Interviewer: A tyrosine on the target sits ringed by the binder's valines and a proline. The target is large ribosomal subunit protein bL17 from Mycoplasma pneumoniae, and the binder is a nanobody.

Target: MSYINKPGKTSAWRVMTVRQQVSAVLAYGKIETTLKKAKNTQKRLDKLITLAKVDNFNNRRQVKKWLLNTNLFDVDQLMDHLFSKVAPKYEKTPGGYSRVLKLGPRRGDATEMAILQLTDAKYK

Starting nanobody: QLQLVESGGGLVQAGGSLRLSCTASGSTDVMGWFRQGPGKEREFVAYINLVLDITYYADSVKGRFTISRDNAKNTLYLQMNSLKSEDTAVYYCAAVVVGRVPISVWGKGTRVTVSS

The two are predicted to dock like this:
């Protein structure tokens, strides 16, 4: 644990990036980003899905602080989608609702790229 | 590059049914329908994500509209039953191409008019 992103010490840019990315993953199922951003966003995403498994006022308020409008959903629609559709798919999953798939370095600066995607929780 | 072409709009009596189609020129995992009624803002109608096996509907259309997809034809459908005058709108097919920056792609729309 070499780096911890603490609220209140993190620039607004860093917080806004996490908000944009969790919102996109919840709306579209996946995003492509840097490996570092994917791992940071995954931490928040998993917390939000855990909270969304219990639908009450306090949990909705906590989750809404992190969501932004997307191309498909405004915040209220994204909230309803998360609580009614996404979170229920993971009801029996104690944690780890997403995976990070490495894509290798990008051209230019060789930054490691990755896909952050929600896992498929279908029965076998 | 990705193109969406809607069809199936028309005039229908209240209580009737209509099926909209949207053919995509390329592969996409996330698609949906939006509509814009007279004097109103564009609103969400239905969404499908084939990777997550999730469909989602606006409250105003739940139980009356069904979104589905034929992967072999790369075509999205919206089956609209029990149509009401308030369903009168231009219906737009939409897709999101997911990459580093999500890009939304929209069709030109197809008009649905529900007469009493």
């Amino acid at each position: 644990m070499s780096y911890i992103n603490k609220p209140g010490k993190t620039s607004a840019w860093r917080v806004m990036t996490v908000r944009q990315q969790v919102s996109a993953v919840l709306a579209y199922g996946k995003i492509e980003t840097t490996l570092k951003k994917a791992k940071n966003t995954q931490k928040r995403l998993d917390k939000l899905i855990t909270l969304a498994k219990v639908d009450n006022f306090n949990n909705r308020r906590q989750v809404k602080k992190w969501l932004l409008n997307t191309n498909l959903f405004d915040v209220d629609q994204l909230m309803d989608h998360l609580f009614s559709k996404v979170a229920p798919k993971y009801e029996k999953t104690p944690g780890g609702y997403s995976r990070v798939l490495k894509l290798g370095p990008r051209r230019g600066d060789a930054t490691e790229m990755a896909i952050l995607q929600l896992t498929d929780a279908k029965y076998k | 590059q990705l193109q969406l072409v809607e069809s199936g709009g028309g005039l229908v009596q209240a209580g009737g049914s209509l099926r909209l189609s949207c053919t995509a020129s390329g592969s996409t995992d996330v698609m949906g329908w939006f509509r814009q009624g007279p004097g109103k803002e564009r609103e969400f109608v239905a969404y499908i994500n084939l990777v997550l096996d999730i469909t989602y509907y606006a409250d105003s259309v739940k139980g009356r509209f069904t979104i589905s997809r034929d992967n072999a034809k790369n075509t999205l459908y919206l089956q609209m039953n029990s149509l009401k005058s308030e369903d009168t709108a231009v219906y737009y097919c939409a897709a999101v191409v997911v990459g580093r920056v999500p890009i939304s792609v929209w069709g030109k729309g197809t008009r649905v008019t529900v007469s009493s």

Designer: That is target Tyr28, numbering sequentially along each chain, with no antibody scheme. Every structure here is computed, and every verdict on binding is a prediction from those models, not a measurement.

Interviewer: Binder Val98 rests against target Tyr28 and Lys30. What's the likely effect of p.Val98Phe?

Designer: Likely a large loss in binding relative to the starting design. The binder can no longer be placed reliably, so I can only infer that the ring is too big for the space.

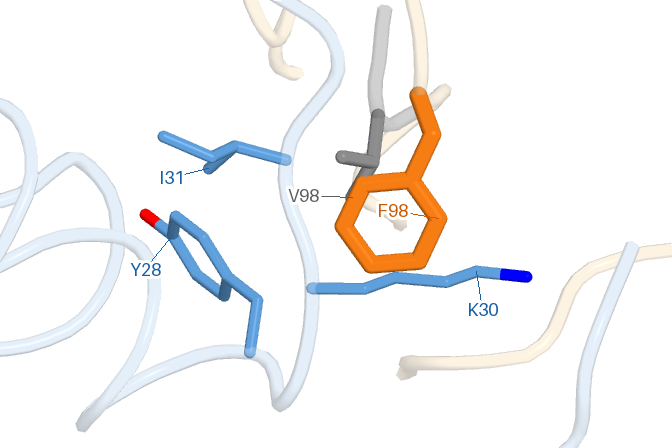
The p.Val98Phe site with target Tyr28, Lys30 and Ile31, showing the old side chain in gray, the new in orange and target residues in blue. Throughout, dashed lines are the polar contacts of just the one model drawn; the discussion ignores those that don't recur across predictions.

Interviewer: Binder Val96 touches target Tyr28 and Leu72. With p.Val96Lys, does the binder become less sticky?

Designer: No, it's predicted to be about equally sticky. Lysine keeps Tyr28 but loses Leu72, while binder Lys62 gains a salt bridge to target Asp80. Gains and losses may cancel.

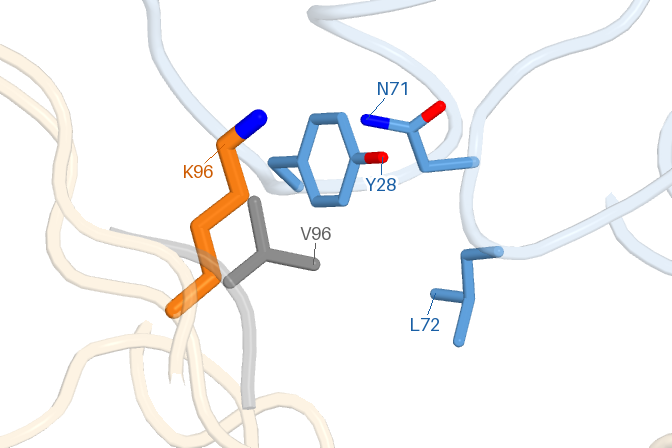
The p.Val96Lys site with target Tyr28, Asn71 and Leu72.

Interviewer: How does p.Val96Leu, at that same valine, alter the interaction?

Designer: It leaves the modelled interaction essentially unaltered. Leucine reaches both target Tyr28 and Leu72, suggesting room for a longer, flexible side chain but no reward for it.

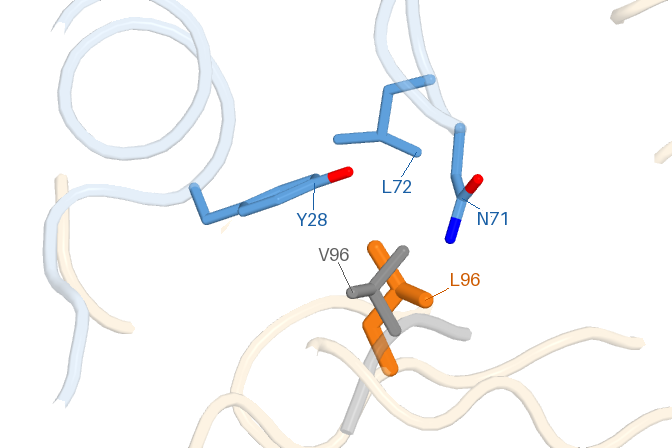
The p.Val96Leu site with target Tyr28, Asn71 and Leu72.

Interviewer: Binder Gly99 only grazes target Glu32. Were the binder to carry p.Gly99Lys, how would it fare?

Designer: Likely on par with the running best. Lysine also just brushes Glu32 and forms no salt bridge. Opposite charges can be neighbours without pairing.

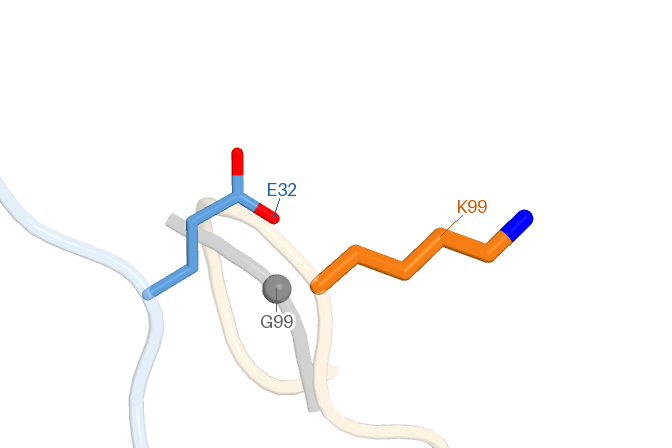
The p.Gly99Lys site with target Glu32.

Interviewer: Back to binder Val98, against target Tyr28 and Lys30. What should we expect from p.Val98Asp?

Designer: Likely a loss in binding, with no dependable placement of the binder. Aspartate could in principle pair with Lys30, but burying its charge beside Tyr28 probably costs too much. Together with the phenylalanine result, that suggests a compact, nonpolar slot.

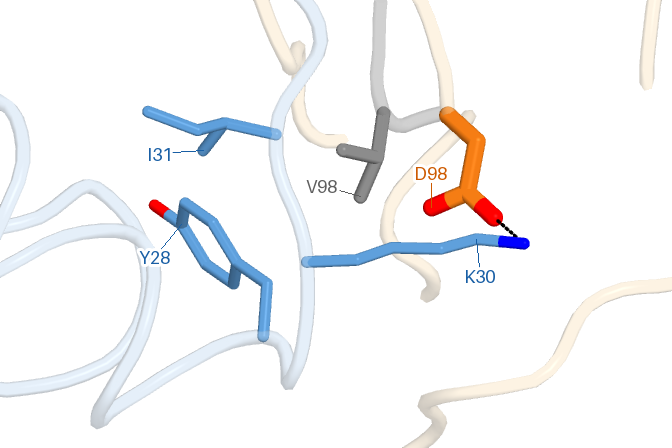
The p.Val98Asp site with target Tyr28, Lys30 and Ile31.

Interviewer: Binder Ile54 lies along helical target residues His81, Lys85, Val86 and Lys89. Does p.Ile54Phe loosen the binder's hold?

Designer: Yes, the predicted hold is weaker. Phenylalanine keeps Val86 and Lys89 but loses His81 and Lys85, and binder Thr55 loses its backbone hydrogen bond to Lys85. A flat ring seems to fit this surface less well than a branched chain.

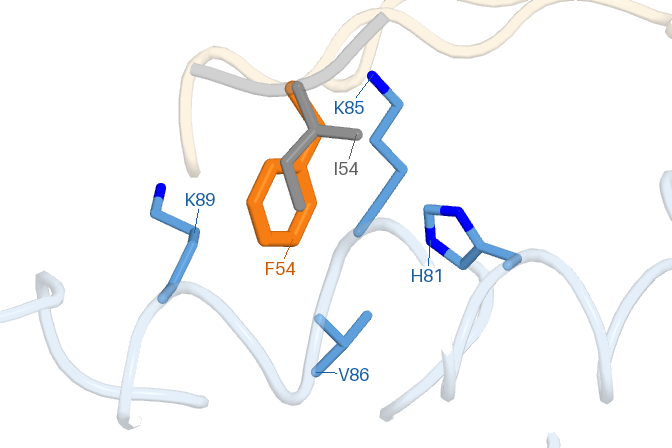
The p.Ile54Phe site with target His81, Lys85, Val86 and Lys89.

Interviewer: Take binder Thr55 itself, with that backbone bond to target Lys85. What does p.Thr55Phe do to the interaction?

Designer: The computed interaction hardly changes, so the starting design remains the running best. Some contacts shift elsewhere, but the bond survives, presumably because it doesn't involve the side chain.

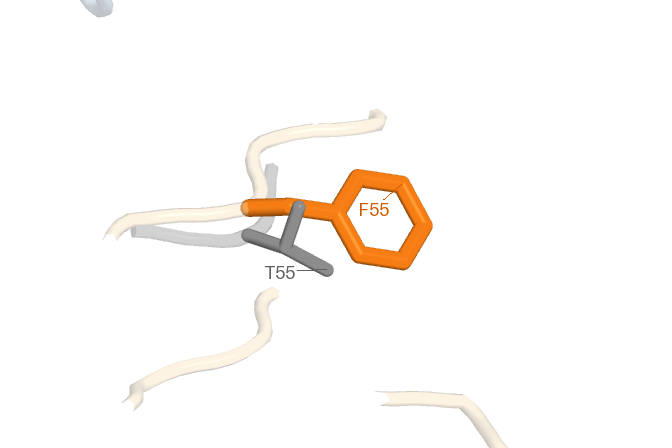
The p.Thr55Phe site, with no target residue close enough to draw.

Interviewer: Binder Ser104 sits against Asn71, in a target loop. How would a design with p.Ser104Lys fare?

Designer: Likely better, and it becomes the running best. Lysine keeps the contact and adds a hydrogen bond to the Asn71 backbone. That bond needn't be the cause, since the position may simply prefer hydrocarbon to serine's polar oxygen.

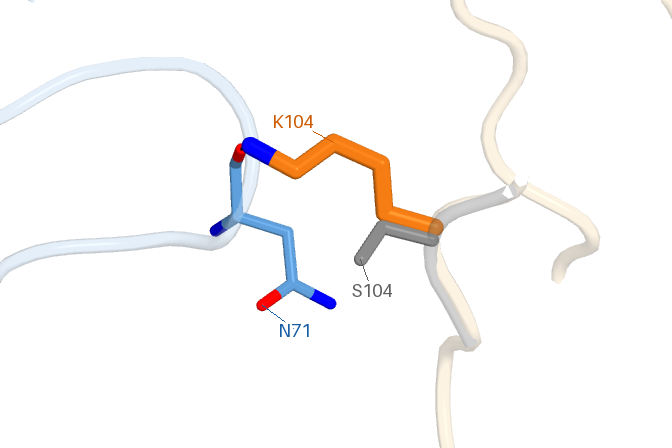
The p.Ser104Lys site with target Asn71.

Interviewer: In that design, binder Asp53 scarcely reaches target Lys89. What's the likely effect of p.Asp53Glu?

Designer: Likely no real change, so aspartate stays. The longer glutamate forms a salt bridge with target Lys122, but such pairs often gain little where water competes for both charges, which may apply here.

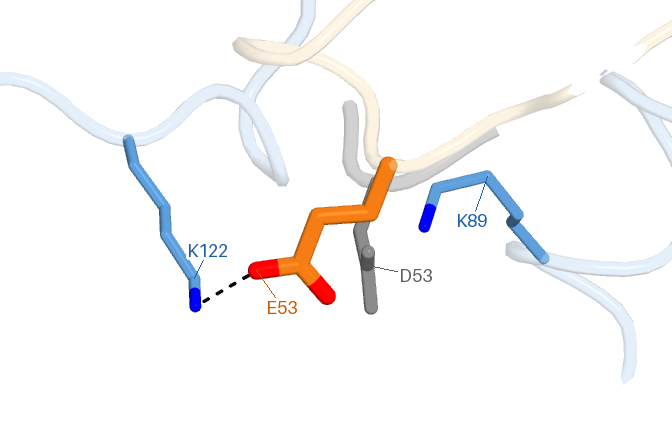
The p.Asp53Glu site with target Lys89 and Lys122.

Interviewer: Binder Lys104 touches target Asn71 and bonds to its backbone. With p.Lys104Ala, is the binder less sticky?

Designer: No, it's predicted to be stickier, and alanine is carried forward. The hydrogen bond goes while the Asn71 contact remains, so the bond looks dispensable. A methyl group may supply the useful contact without the cost of immobilizing a long, charged chain.

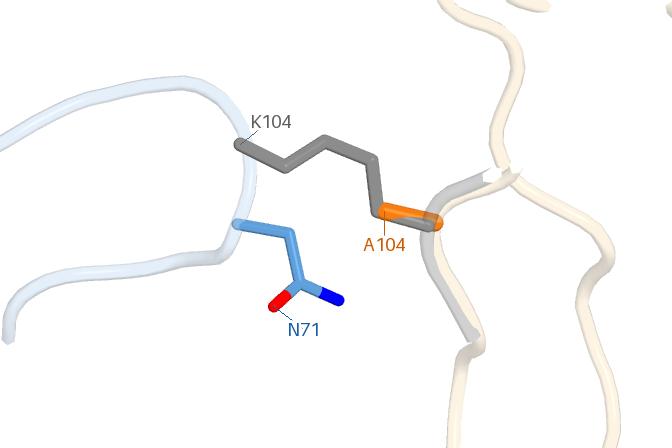
The p.Lys104Ala site with target Asn71.

Interviewer: Binder Pro102 now leans on target Tyr28, and its backbone hydrogen-bonds to target Asn71. How does p.Pro102Phe alter the interaction?

Designer: The modelled interaction is diminished. The ring touches target Ala24, Tyr28 and Ile31, but the Asn71 bond disappears, and binder Ile54 loses target Val86 and Lys89. The extra bulk may nudge the binder out of its seat.

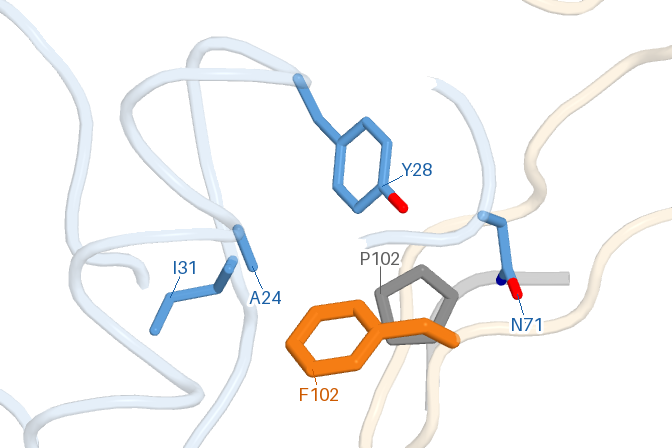
The p.Pro102Phe site with target Ala24, Tyr28, Ile31 and Asn71.

Interviewer: And with p.Pro102Ala replacing the same proline, how would the binder compare with the running best?

Designer: Likely slightly worse. Alanine preserves both the contact with target Tyr28 and the backbone bond to Asn71, so those don't explain the dip. Proline's stiffening of the loop may be what's missing.

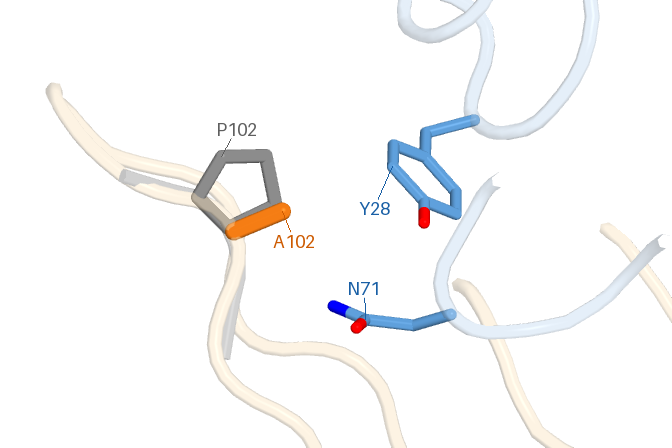
The p.Pro102Ala site with target Tyr28 and Asn71.

Interviewer: Binder Ile103 makes only glancing contact with target Asn71. What's expected from p.Ile103Thr?

Designer: Likely no real change, and isoleucine stays. Threonine is just as marginal to Asn71, so this side chain probably contributes little to the interface.

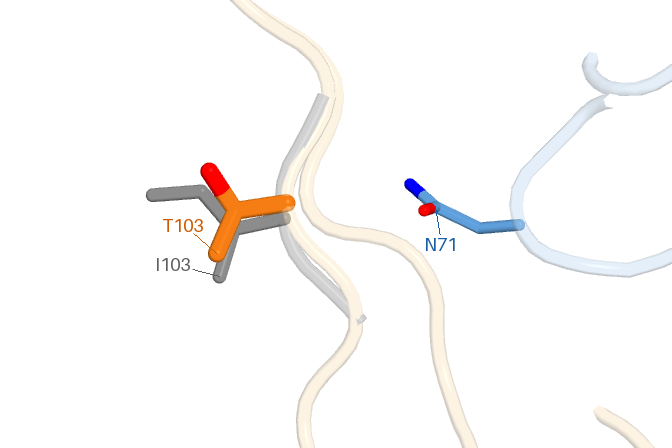
The p.Ile103Thr site with target Asn71.

Interviewer: Return to binder Pro102, beside target Tyr28 and Asn71. Does p.Pro102Tyr make the binder less sticky?

Designer: Yes, far less sticky in the prediction, so proline stays. Tyrosine touches target Ala24, Tyr28 and Asn71 and even keeps the backbone bond. Since both aromatic replacements fare badly, with or without that bond, bulk is the likelier problem, though the contacts don't explain the size of this loss.

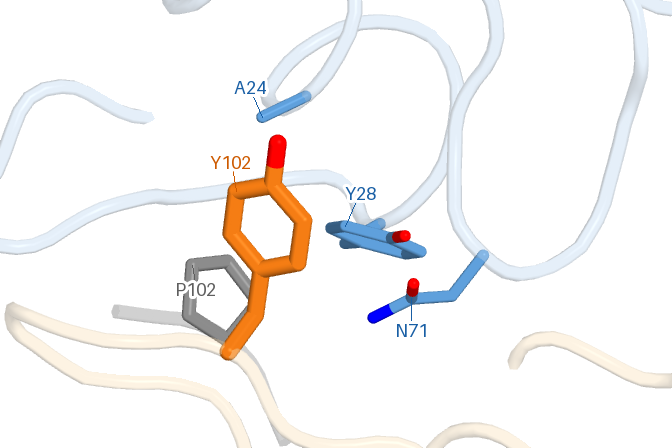
The p.Pro102Tyr site with target Ala24, Tyr28 and Asn71.

Interviewer: Binder Val51 just skims target Asp120. How does p.Val51Phe change the interaction?

Designer: The predicted interaction is enhanced, giving a new running best. Phenylalanine settles against target Gly29 and Gln117. Glycine has no side chain, so it plausibly leaves an open surface that a ring can cover and valine cannot reach.

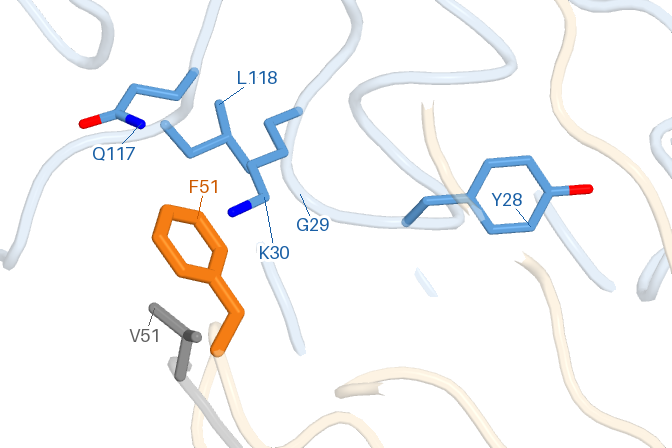
The p.Val51Phe site with target Tyr28, Gly29, Lys30, Gln117 and Leu118.

Interviewer: Binder Tyr56 contacts target Phe73, Asp80 and His81, and hydrogen-bonds to Asp80. How would p.Tyr56Gln fare?

Designer: Likely on par with the running best, so tyrosine stays. Glutamine keeps Phe73, touches target Lys85 and hydrogen-bonds to target His81 and Ser84. The new polar contacts may make up for the lost ring.

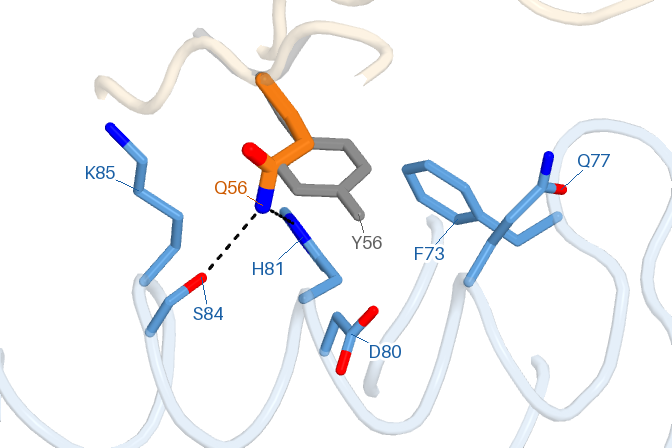
The p.Tyr56Gln site with target Phe73, Gln77, Asp80, His81, Ser84 and Lys85.

Interviewer: Binder Ala104 rests on target Asn71. What's the likely effect of p.Ala104Glu?

Designer: Likely a large loss in binding. Glutamate still touches Asn71, but binder Gly99 loses its backbone bond to target Glu32, and binder Arg100 leaves target Met113. A negative charge may sit poorly here and disturb the binder's loop, outweighing contacts gained elsewhere.

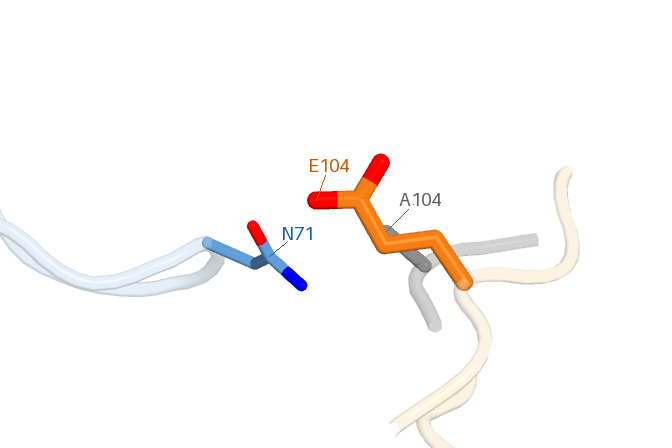
The p.Ala104Glu site with target Asn71.

Interviewer: Which design comes out best overall?

Designer: The one carrying p.Val51Phe/p.Ser104Ala, the latter mutation reached by way of lysine. It's predicted to bind far better than the start, with a confidently modelled interface.

Its sequence is: QLQLVESGGGLVQAGGSLRLSCTASGSTDVMGWFRQGPGKEREFVAYINLFLDITYYADSVKGRFTISRDNAKNTLYLQMNSLKSEDTAVYYCAAVVVGRVPIAVWGKGTRVTVSS

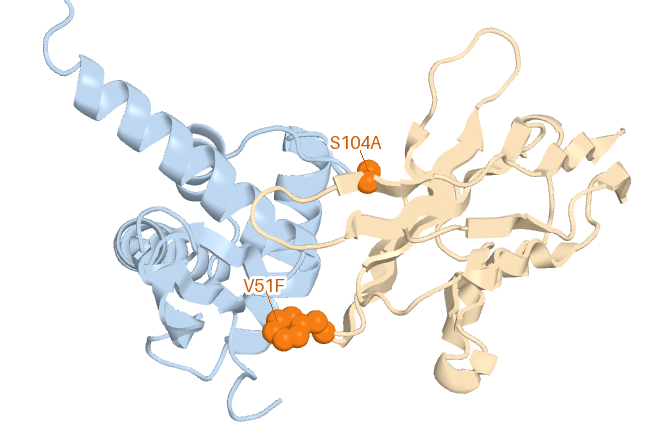
The whole final complex, with the target pale blue, the binder pale orange and the changed side chains, Phe51 and Ala104, as orange spheres.

Interviewer: So what does this target want from a binder?

Designer: The predictions favor compact, nonpolar side chains around target Tyr28, supplied by binder Val30, Val96, Val98 and Pro102. They also favor branched Ile54 against the target's helical surface, an aromatic ring at binder position 51 over target Gly29 and Gln117, and alanine at binder position 104 beside target Asn71.

Binder Phe34, Phe44 and Tyr47 cover the target's Leu72 and Phe73 patch, while binder Tyr47 and Asn49 hydrogen-bond to the target backbone, though no mutation tests these residues. Binder positions 53, 55, 56, 96, 99 and 103 tolerate the replacements tried without predicted gain.

Interviewer: And what should a binder avoid?

Designer: The predictions disfavor aromatic bulk at binder positions 54, 98 and 102, and negative charge at 98 and 104. They reward a ring where it reaches unused target surface, and a new hydrogen bond or salt bridge is no guarantee of better predicted binding.